Q: The target is a sulphur oxidation protein with a SoxZ domain, from Undibacterium: MIAVTFKRQNDYLEMTLSIDNPFRDDSAVQAKSGKVNYRNFVQELSVTCNDRVLLSAQFNPGMASHPNLIFRSKHVLKKDNIKVEWLDNSGKTAIENFPVTI
The starting binder is a nanobody: EVQLVESGGGLVQPGGSLTLSCAASGSTSSITWMAWYRQAPGKKRELVAGITRKGIPTYMDSVKGRFTISRDNAKNSVYLQMNSLRAEDTAVYYCAAKAFTHRERFKTYWGQGTLVTVSS

The two are predicted to dock like this:
Amino acid sequence: MIAVTFKRQNDYLEMTLSIDNPFRDDSAVQAKSGKVNYRNFVQELSVTCNDRVLLSAQFNPGMASHPNLIFRSKHVLKKDNIKVEWLDNSGKTAIENFPVTI
Amino acid sequence: EVQLVESGGGLVQPGGSLTLSCAASGSTSSITWMAWYRQAPGKKRELVAGITRKGIPTYMDSVKGRFTISRDNAKNSVYLQMNSLRAEDTAVYYCAAKAFTHRERFKTYWGQGTLVTVSS
Repeated sequence: MIAVTFKRQNDYLEMTLSIDNPFRDDSAVQAKSGKVNYRNFVQELSVTCNDRVLLSAQFNPGMASHPNLIFRSKHVLKKDNIKVEWLDNSGKTAIENFPVTI
Repeated sequence: EVQLVESGGGLVQPGGSLTLSCAASGSTSSITWMAWYRQAPGKKRELVAGITRKGIPTYMDSVKGRFTISRDNAKNSVYLQMNSLRAEDTAVYYCAAKAFTHRERFKTYWGQGTLVTVSS
């Protein structure tokens, strides 16, 4: 679950990437017998625009389950496309596209 | 470019054990995820076990408790310890790596495969 929102500033576009990325099932705490149950989670993602990398991020089990990542670029224009590619811990990959409207 | 070389396959009796190894070479710093897949004759290639850069494993249900994946980032290697082997584990096992490339989707690299035969 990926969402991107935009805020235009003077010379750059500010982007907020929101991820629903649960690392642990909280019920897995009862598995304190030495095993931690991990839910499927996005472990790594890349954000590009026109083949320029805007953000690369890695996630691990100690991070919040709903991270917001804020980043900026002077090279993203109205009508450009923001491409988010991600990989989860099971090896599944996906591409999500977010057209820039401002 | 990443190259993957598997080793450790062979013939083993049911209930036996076998360790598969896979060494990565080339542009290994870009590898984010490594895994073992297997393919039996007439079946689709399926994920057996995967492991993240931080060492978080994922297993298919049928191998949980019997197989253990581990990773040595210093040697750019991944291992699959297979215990309590069964006839249905007979397959060609493939090492896989996903590397993070900014110009393409995550690129998957494959080894040549190593045959595991479980037979009495």
Where do they meet?

A: On the target's strands around Gln43 to Ser46 and Glu85 to Thr93, plus nearby loops. The binder's CDR1 supplies Thr32 and Trp33, CDR2 supplies Thr52, Ile56 and Thr58, and CDR3 supplies Lys98, Phe100 and Phe106. Numbering is sequential along each chain, with no antibody scheme. All structures and binding outcomes here are computed, not measured.

Q: What do R53S and K98H do together?

A: Computed binding goes down sharply, so the start remains the running best. The binder's Lys98 originally rests against target Leu87, Gly91 and Thr93, while its Arg53 only grazes the surface. The variant has no reliable pose, and either substitution could be responsible.

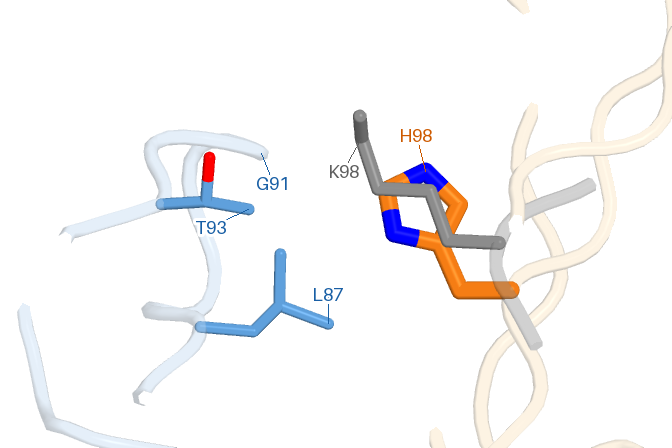
K98H is shown with the old side chain gray, the new one orange, and target Leu87, Gly91 and Thr93 blue. Throughout, dashed lines are the polar contacts of just the one model drawn; some don't hold up in repeat predictions, and the text doesn't count them.

Q: And K54G with T58R, in CDR2?

A: Computed binding is essentially unchanged, and neither is kept. Gly54 gives up a faint contact with target Gln58. The binder's Arg58 trades threonine's hydrogen bond to the target's Asn89 backbone for one to Asn40, perhaps an even exchange.

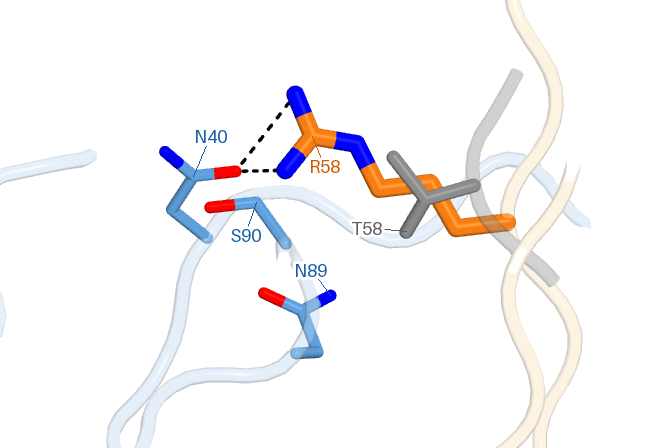
T58R is shown with target Asn40, Asn89 and Ser90.

Q: How about K98Q with E104Y?

A: The pair is predicted to weaken binding greatly. No dependable pose emerges. The binder's Glu104 has no stable contact to lose, so suspicion falls on removing Lys98 from target Leu87, Gly91 and Thr93.

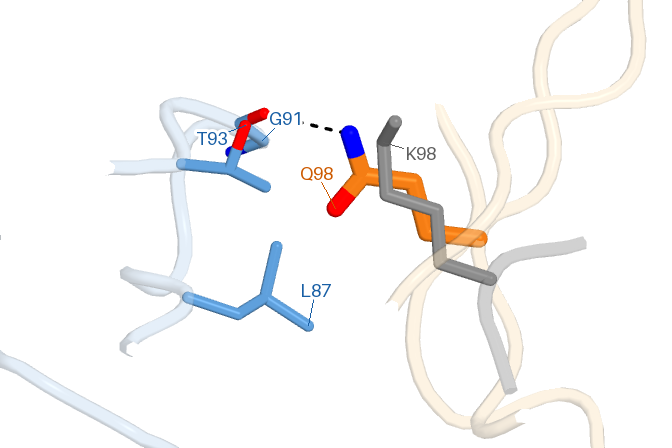
K98Q appears beside target Leu87, Gly91 and Thr93.

Q: What follows from T32V and T52E?

A: Computed binding stays about level, so the start stands. Val32 still lies against target Glu44 and adds a backbone hydrogen bond to Gln43. Glu52 keeps contact with target Asn89 but leaves Gln43, so gain and loss may cancel.

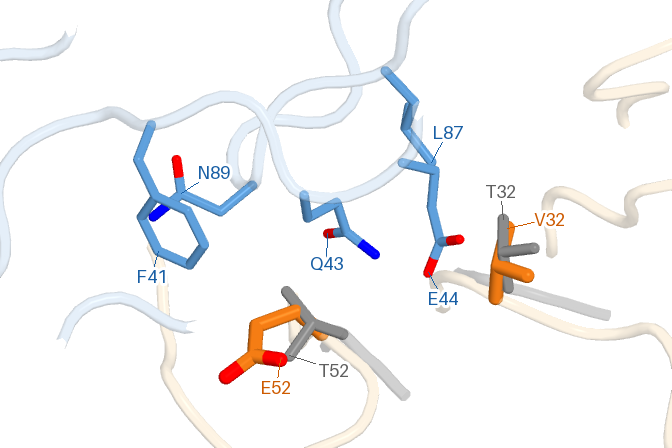
T32V and T52E are shown with target Gln43, Glu44 and Asn89.

Q: What about W33S with K98Q?

A: Computed binding drops steeply, with no trustworthy pose. The binder's Trp33 normally covers target Leu87, Ser90 and Gly91 and hydrogen-bonds to the Asn89 backbone. Serine is probably too small to replace it, though Lys98 leaves the same patch too.

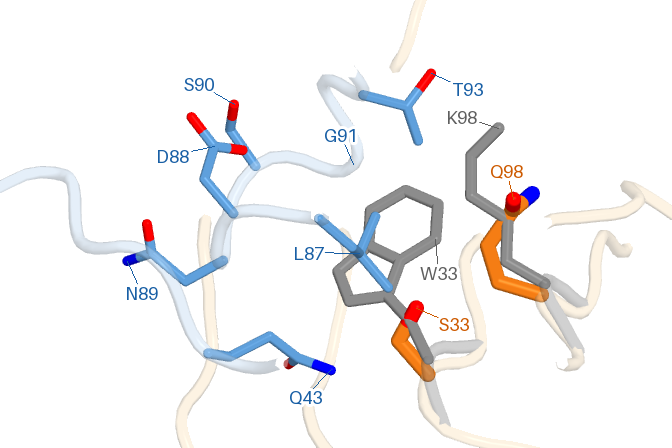
W33S and K98Q are laid onto the earlier pose, near target Leu87, Asn89 and Gly91.

Q: And T32H with R105L?

A: This is predicted to weaken binding. Beforehand, Thr32 sits against target Glu44 and Arg105 skims target Glu85. The variant cannot be placed reliably, so crowding by the histidine ring is only a guess.

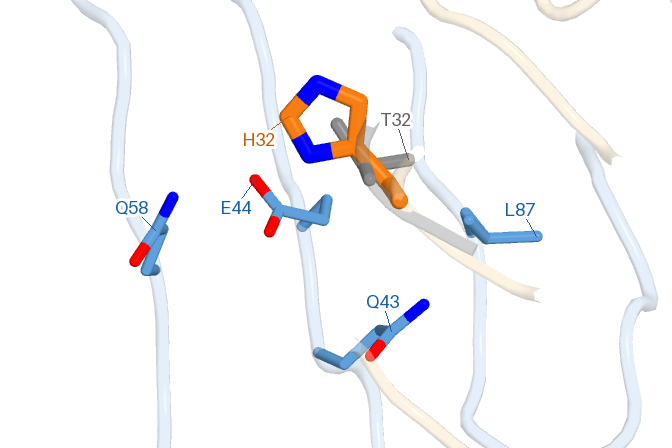
T32H is shown among target Gln43, Glu44, Gln58 and Leu87.

Q: How do F100Q and F106Y fare?

A: Computed binding goes far down, and the pose is uncertain. In the start, Phe100 lies on target Leu45 and Ser46, and Phe106 spans target Glu44, Glu85, Trp86, Leu87 and Thr93. Both substitutions add polarity, which may suit this packing poorly.

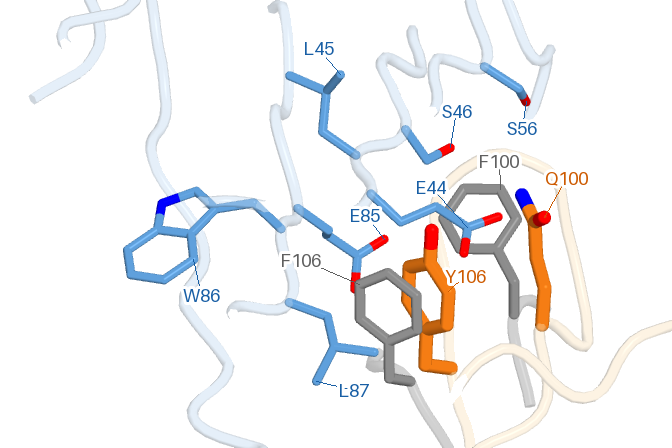
F100Q and F106Y are overlaid on the earlier pose, with target Leu45, Ser46, Glu85 and Leu87.

Q: What of I56L with K98P?

A: A large loss of binding is predicted, without a credible pose. Ile56 ordinarily nestles against target Tyr38, Phe41 and Pro61, where leucine branches differently. Proline lacks lysine's reach toward target Leu87 and could also distort CDR3.

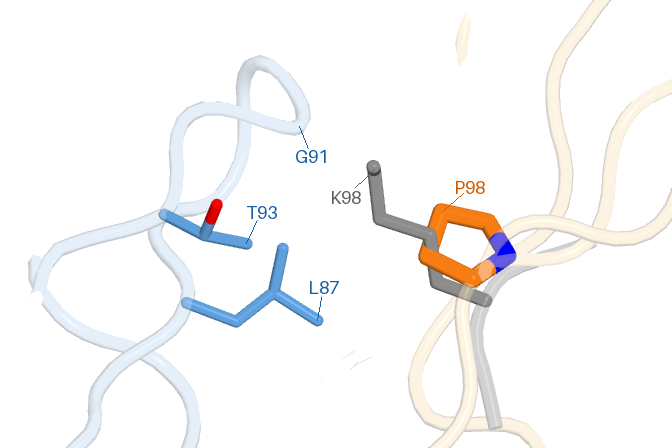
K98P is placed on the earlier pose beside target Leu87, Gly91 and Thr93.

Q: And T32S with F106V?

A: Computed binding goes up sharply, making this the running best. Where threonine simply rests on target Glu44, Ser32 hydrogen-bonds to both Gln43 and Glu44. Val106 covers less than phenylalanine, retaining target Glu85 and Thr93, but adds a backbone hydrogen bond to Glu85. The binder's Phe100 now reaches target Glu85 and Leu87, while its Lys98 leaves target Thr93. Smaller side chains may let the loops settle closer, though neither substitution can be credited alone.

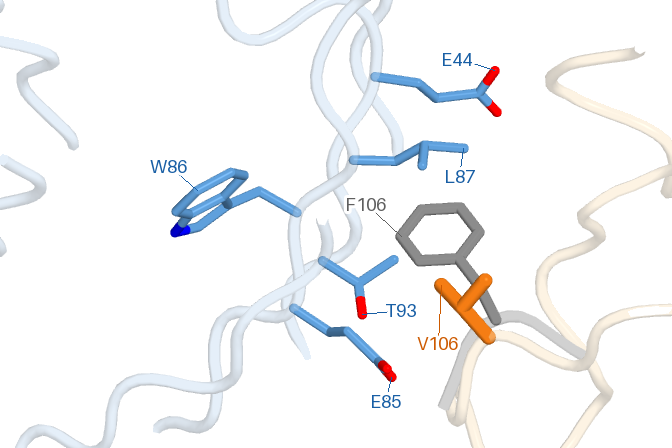
F106V is shown with target Glu44, Glu85, Trp86, Leu87 and Thr93.

Q: On that background, what do P57I and K98W do?

A: They are predicted to weaken binding severely, leaving the pose unresolved. In the running best, Pro57 brushes target Tyr38 and Lys98 lies on target Leu87 and Gly91. Tryptophan may fit that space badly, and losing proline may loosen CDR2.

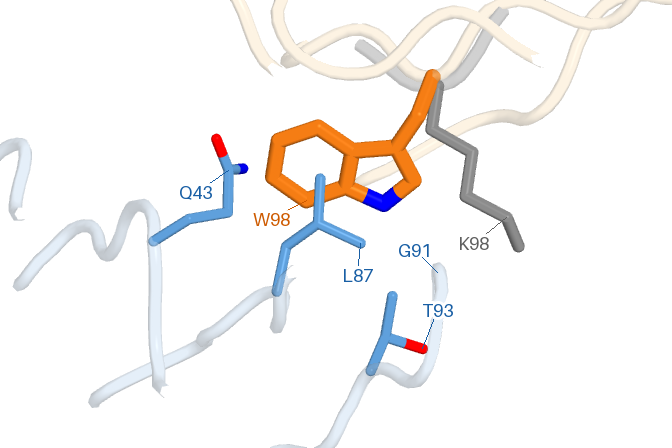
K98W is laid onto the earlier pose, with target Gln43, Leu87, Gly91 and Thr93.

Q: What about W33Q with R105Y?

A: Computed binding falls a long way, and no convincing pose remains. Glutamine removes the broad ring covering target Leu87, Ser90 and Gly91. The binder's Arg105 has a backbone hydrogen bond to target Glu85 in the running best, so its replacement could matter too.

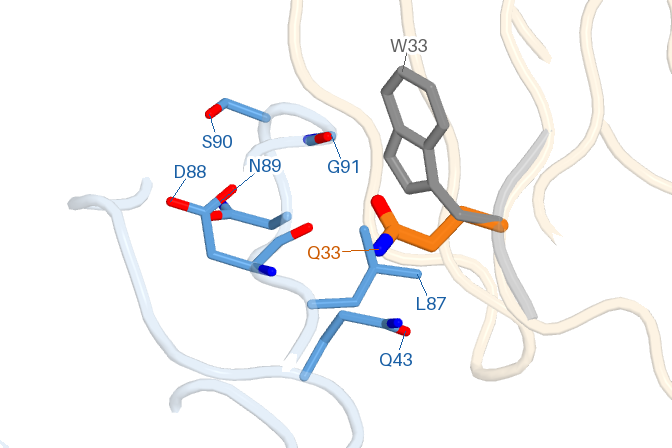
W33Q is overlaid on the earlier pose near target Leu87, Asn89, Ser90 and Gly91.

Q: And H102R with E104G, in CDR3?

A: These are predicted to strengthen binding, and both join the running best. Arg102 lightly touches target Val53, whereas histidine has no lasting contact. Gly104 gives up glutamate's hydrogen bond to target Ser46 and only skims Ser46, Thr48, Val53 and Glu85. The binder's Phe100 also leaves target Glu85. These contacts don't explain the gain, though a more positive loop may suit this acidic surface.

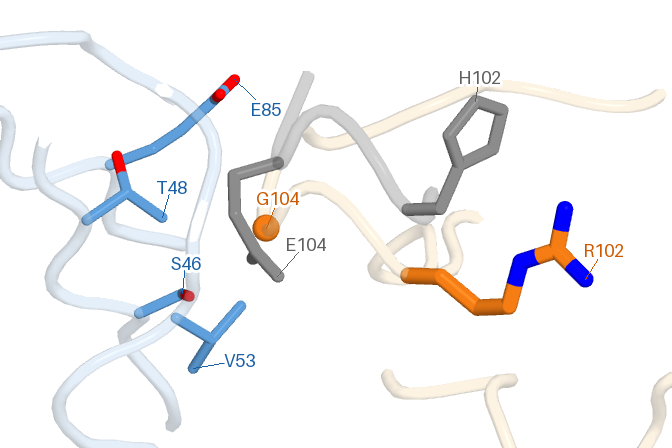
H102R and E104G appear with target Ser46, Thr48, Val53 and Glu85.

Q: How do R53Y and F100M compare with that?

A: Computed binding goes down. Tyr53 cannot keep the salt bridge that Arg53 now makes with target Glu44. Met100 holds target Glu44 and Leu45 but loses Ser46 and Leu87. New backbone hydrogen bonds elsewhere apparently fail to compensate, and Ser32 loses its bond to target Gln43.

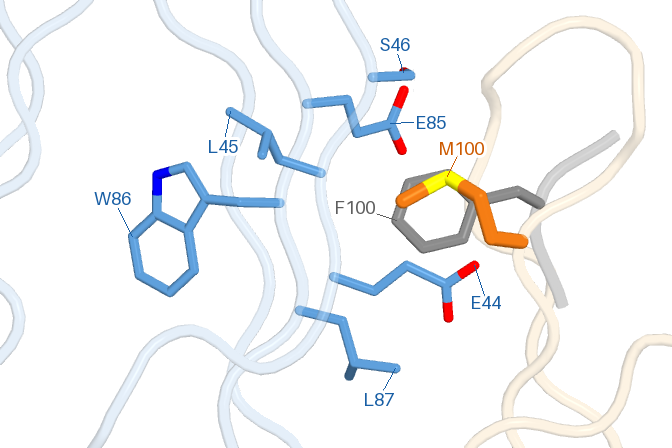
F100M is shown with target Glu44, Leu45, Ser46 and Leu87.

Q: What happens with R103Y and G104D?

A: Binding is predicted to weaken greatly. The salt bridge from Arg103 to target Asp51 disappears, with tyrosine merely grazing target Lys83. Asp104 puts a negative charge near target Glu85, where glycine has none, so both changes plausibly worsen the charge match.

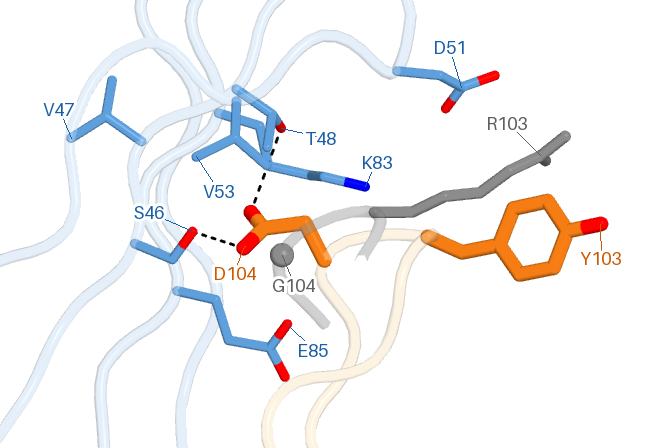
R103Y and G104D are shown near target Asp51, Lys83 and Glu85.

Q: And I56V with F100L?

A: Computed binding goes down steeply. Val56 keeps isoleucine's partners, target Tyr38, Phe41 and Pro61. Leu100, like methionine, loses target Ser46 and Leu87, suggesting that a flat ring bridges these strands better, although valine may share the blame.

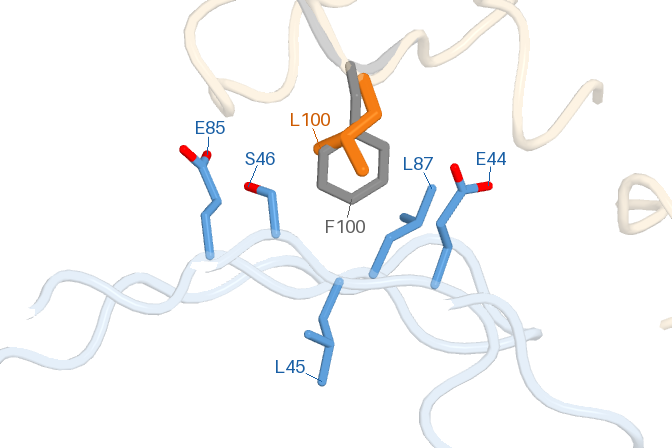
F100L appears with target Glu44, Leu45, Ser46 and Leu87.

Q: What if I56V comes with V106Y?

A: That is also predicted to weaken binding greatly. Val56 again keeps its partners. Tyr106 hydrogen-bonds to target Glu44 and reaches Leu87 and Thr93, but forfeits the backbone bond to Glu85. Lys98 comes off target Leu87 and Phe100 off target Glu44, as though the ring displaces its neighbours.

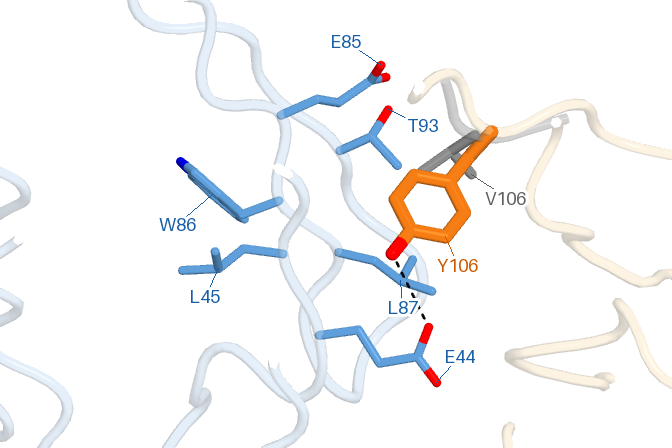
V106Y is shown with target Glu44, Glu85, Leu87 and Thr93.

Q: How about S32H with T58D?

A: Computed binding falls heavily, with no reliable pose. At stake are the hydrogen bonds from Ser32 to target Gln43 and Glu44, and from Thr58 to the target's Asn89 backbone. Added bulk or negative charge could be responsible.

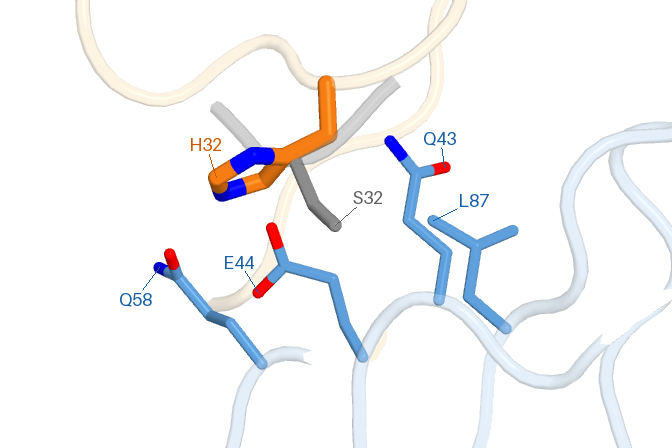
S32H appears among target Gln43, Glu44, Gln58 and Leu87.

Q: And S32H with W33Y?

A: Computed binding goes far down. His32 bonds to target Glu44 but not Gln43, and the binder's Arg53 loses its salt bridge. Tyr33 shifts its hydrogen bonding from the target's Asn89 backbone to those of Ser90 and Gly91, and no longer covers Leu87. Either change may be costly.

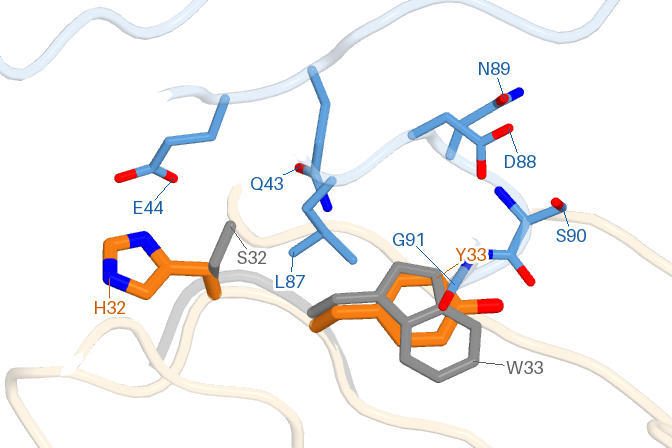
S32H and W33Y are shown with target Gln43, Glu44, Leu87, Ser90 and Gly91.

Q: Which design comes out best overall?

A: The one carrying T32S, H102R, E104G and F106V, whose computed binding is far above the start's, with a confidently predicted interface: EVQLVESGGGLVQPGGSLTLSCAASGSTSSISWMAWYRQAPGKKRELVAGITRKGIPTYMDSVKGRFTISRDNAKNSVYLQMNSLRAEDTAVYYCAAKAFTRRGRVKTYWGQGTLVTVSS

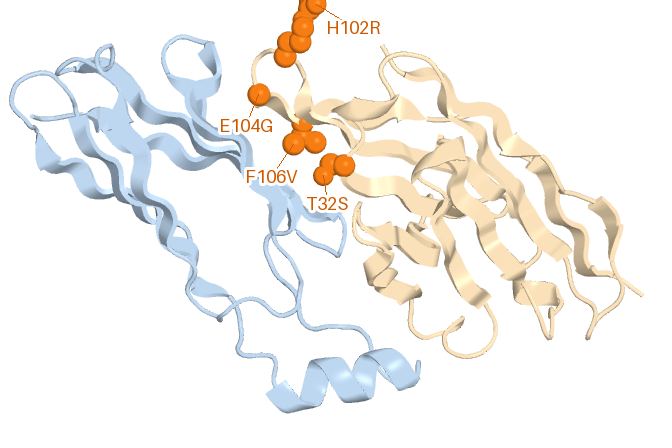
The whole complex shows the target in pale blue and the binder in pale orange, with side chains that differ from the start as orange spheres.

Q: What does this target want from a binder?

A: Substitutions come in pairs here, so preferences at single positions are inferences. The predictions favor binder Trp33 and Lys98 over target Leu87 and Gly91, with the ring of binder Phe100 bridging target Ser46 and Leu87. In CDR2, they favor hydrophobic Ile56 against target Tyr38, Phe41 and Pro61, and Thr58 bonding to the target's Asn89 backbone, though arginine seems tolerated there.

They also favor small residues along the strands: Ser32 bonding to target Gln43 and Glu44, Val106 beside target Glu85, and glycine at 104. The binder's Arg53 and Arg103 pair with target Glu44 and Asp51 respectively. The predictions argue against histidine at binder position 32, tyrosine at 106, acidic residues at 104, and replacing Trp33, Lys98 or Phe100.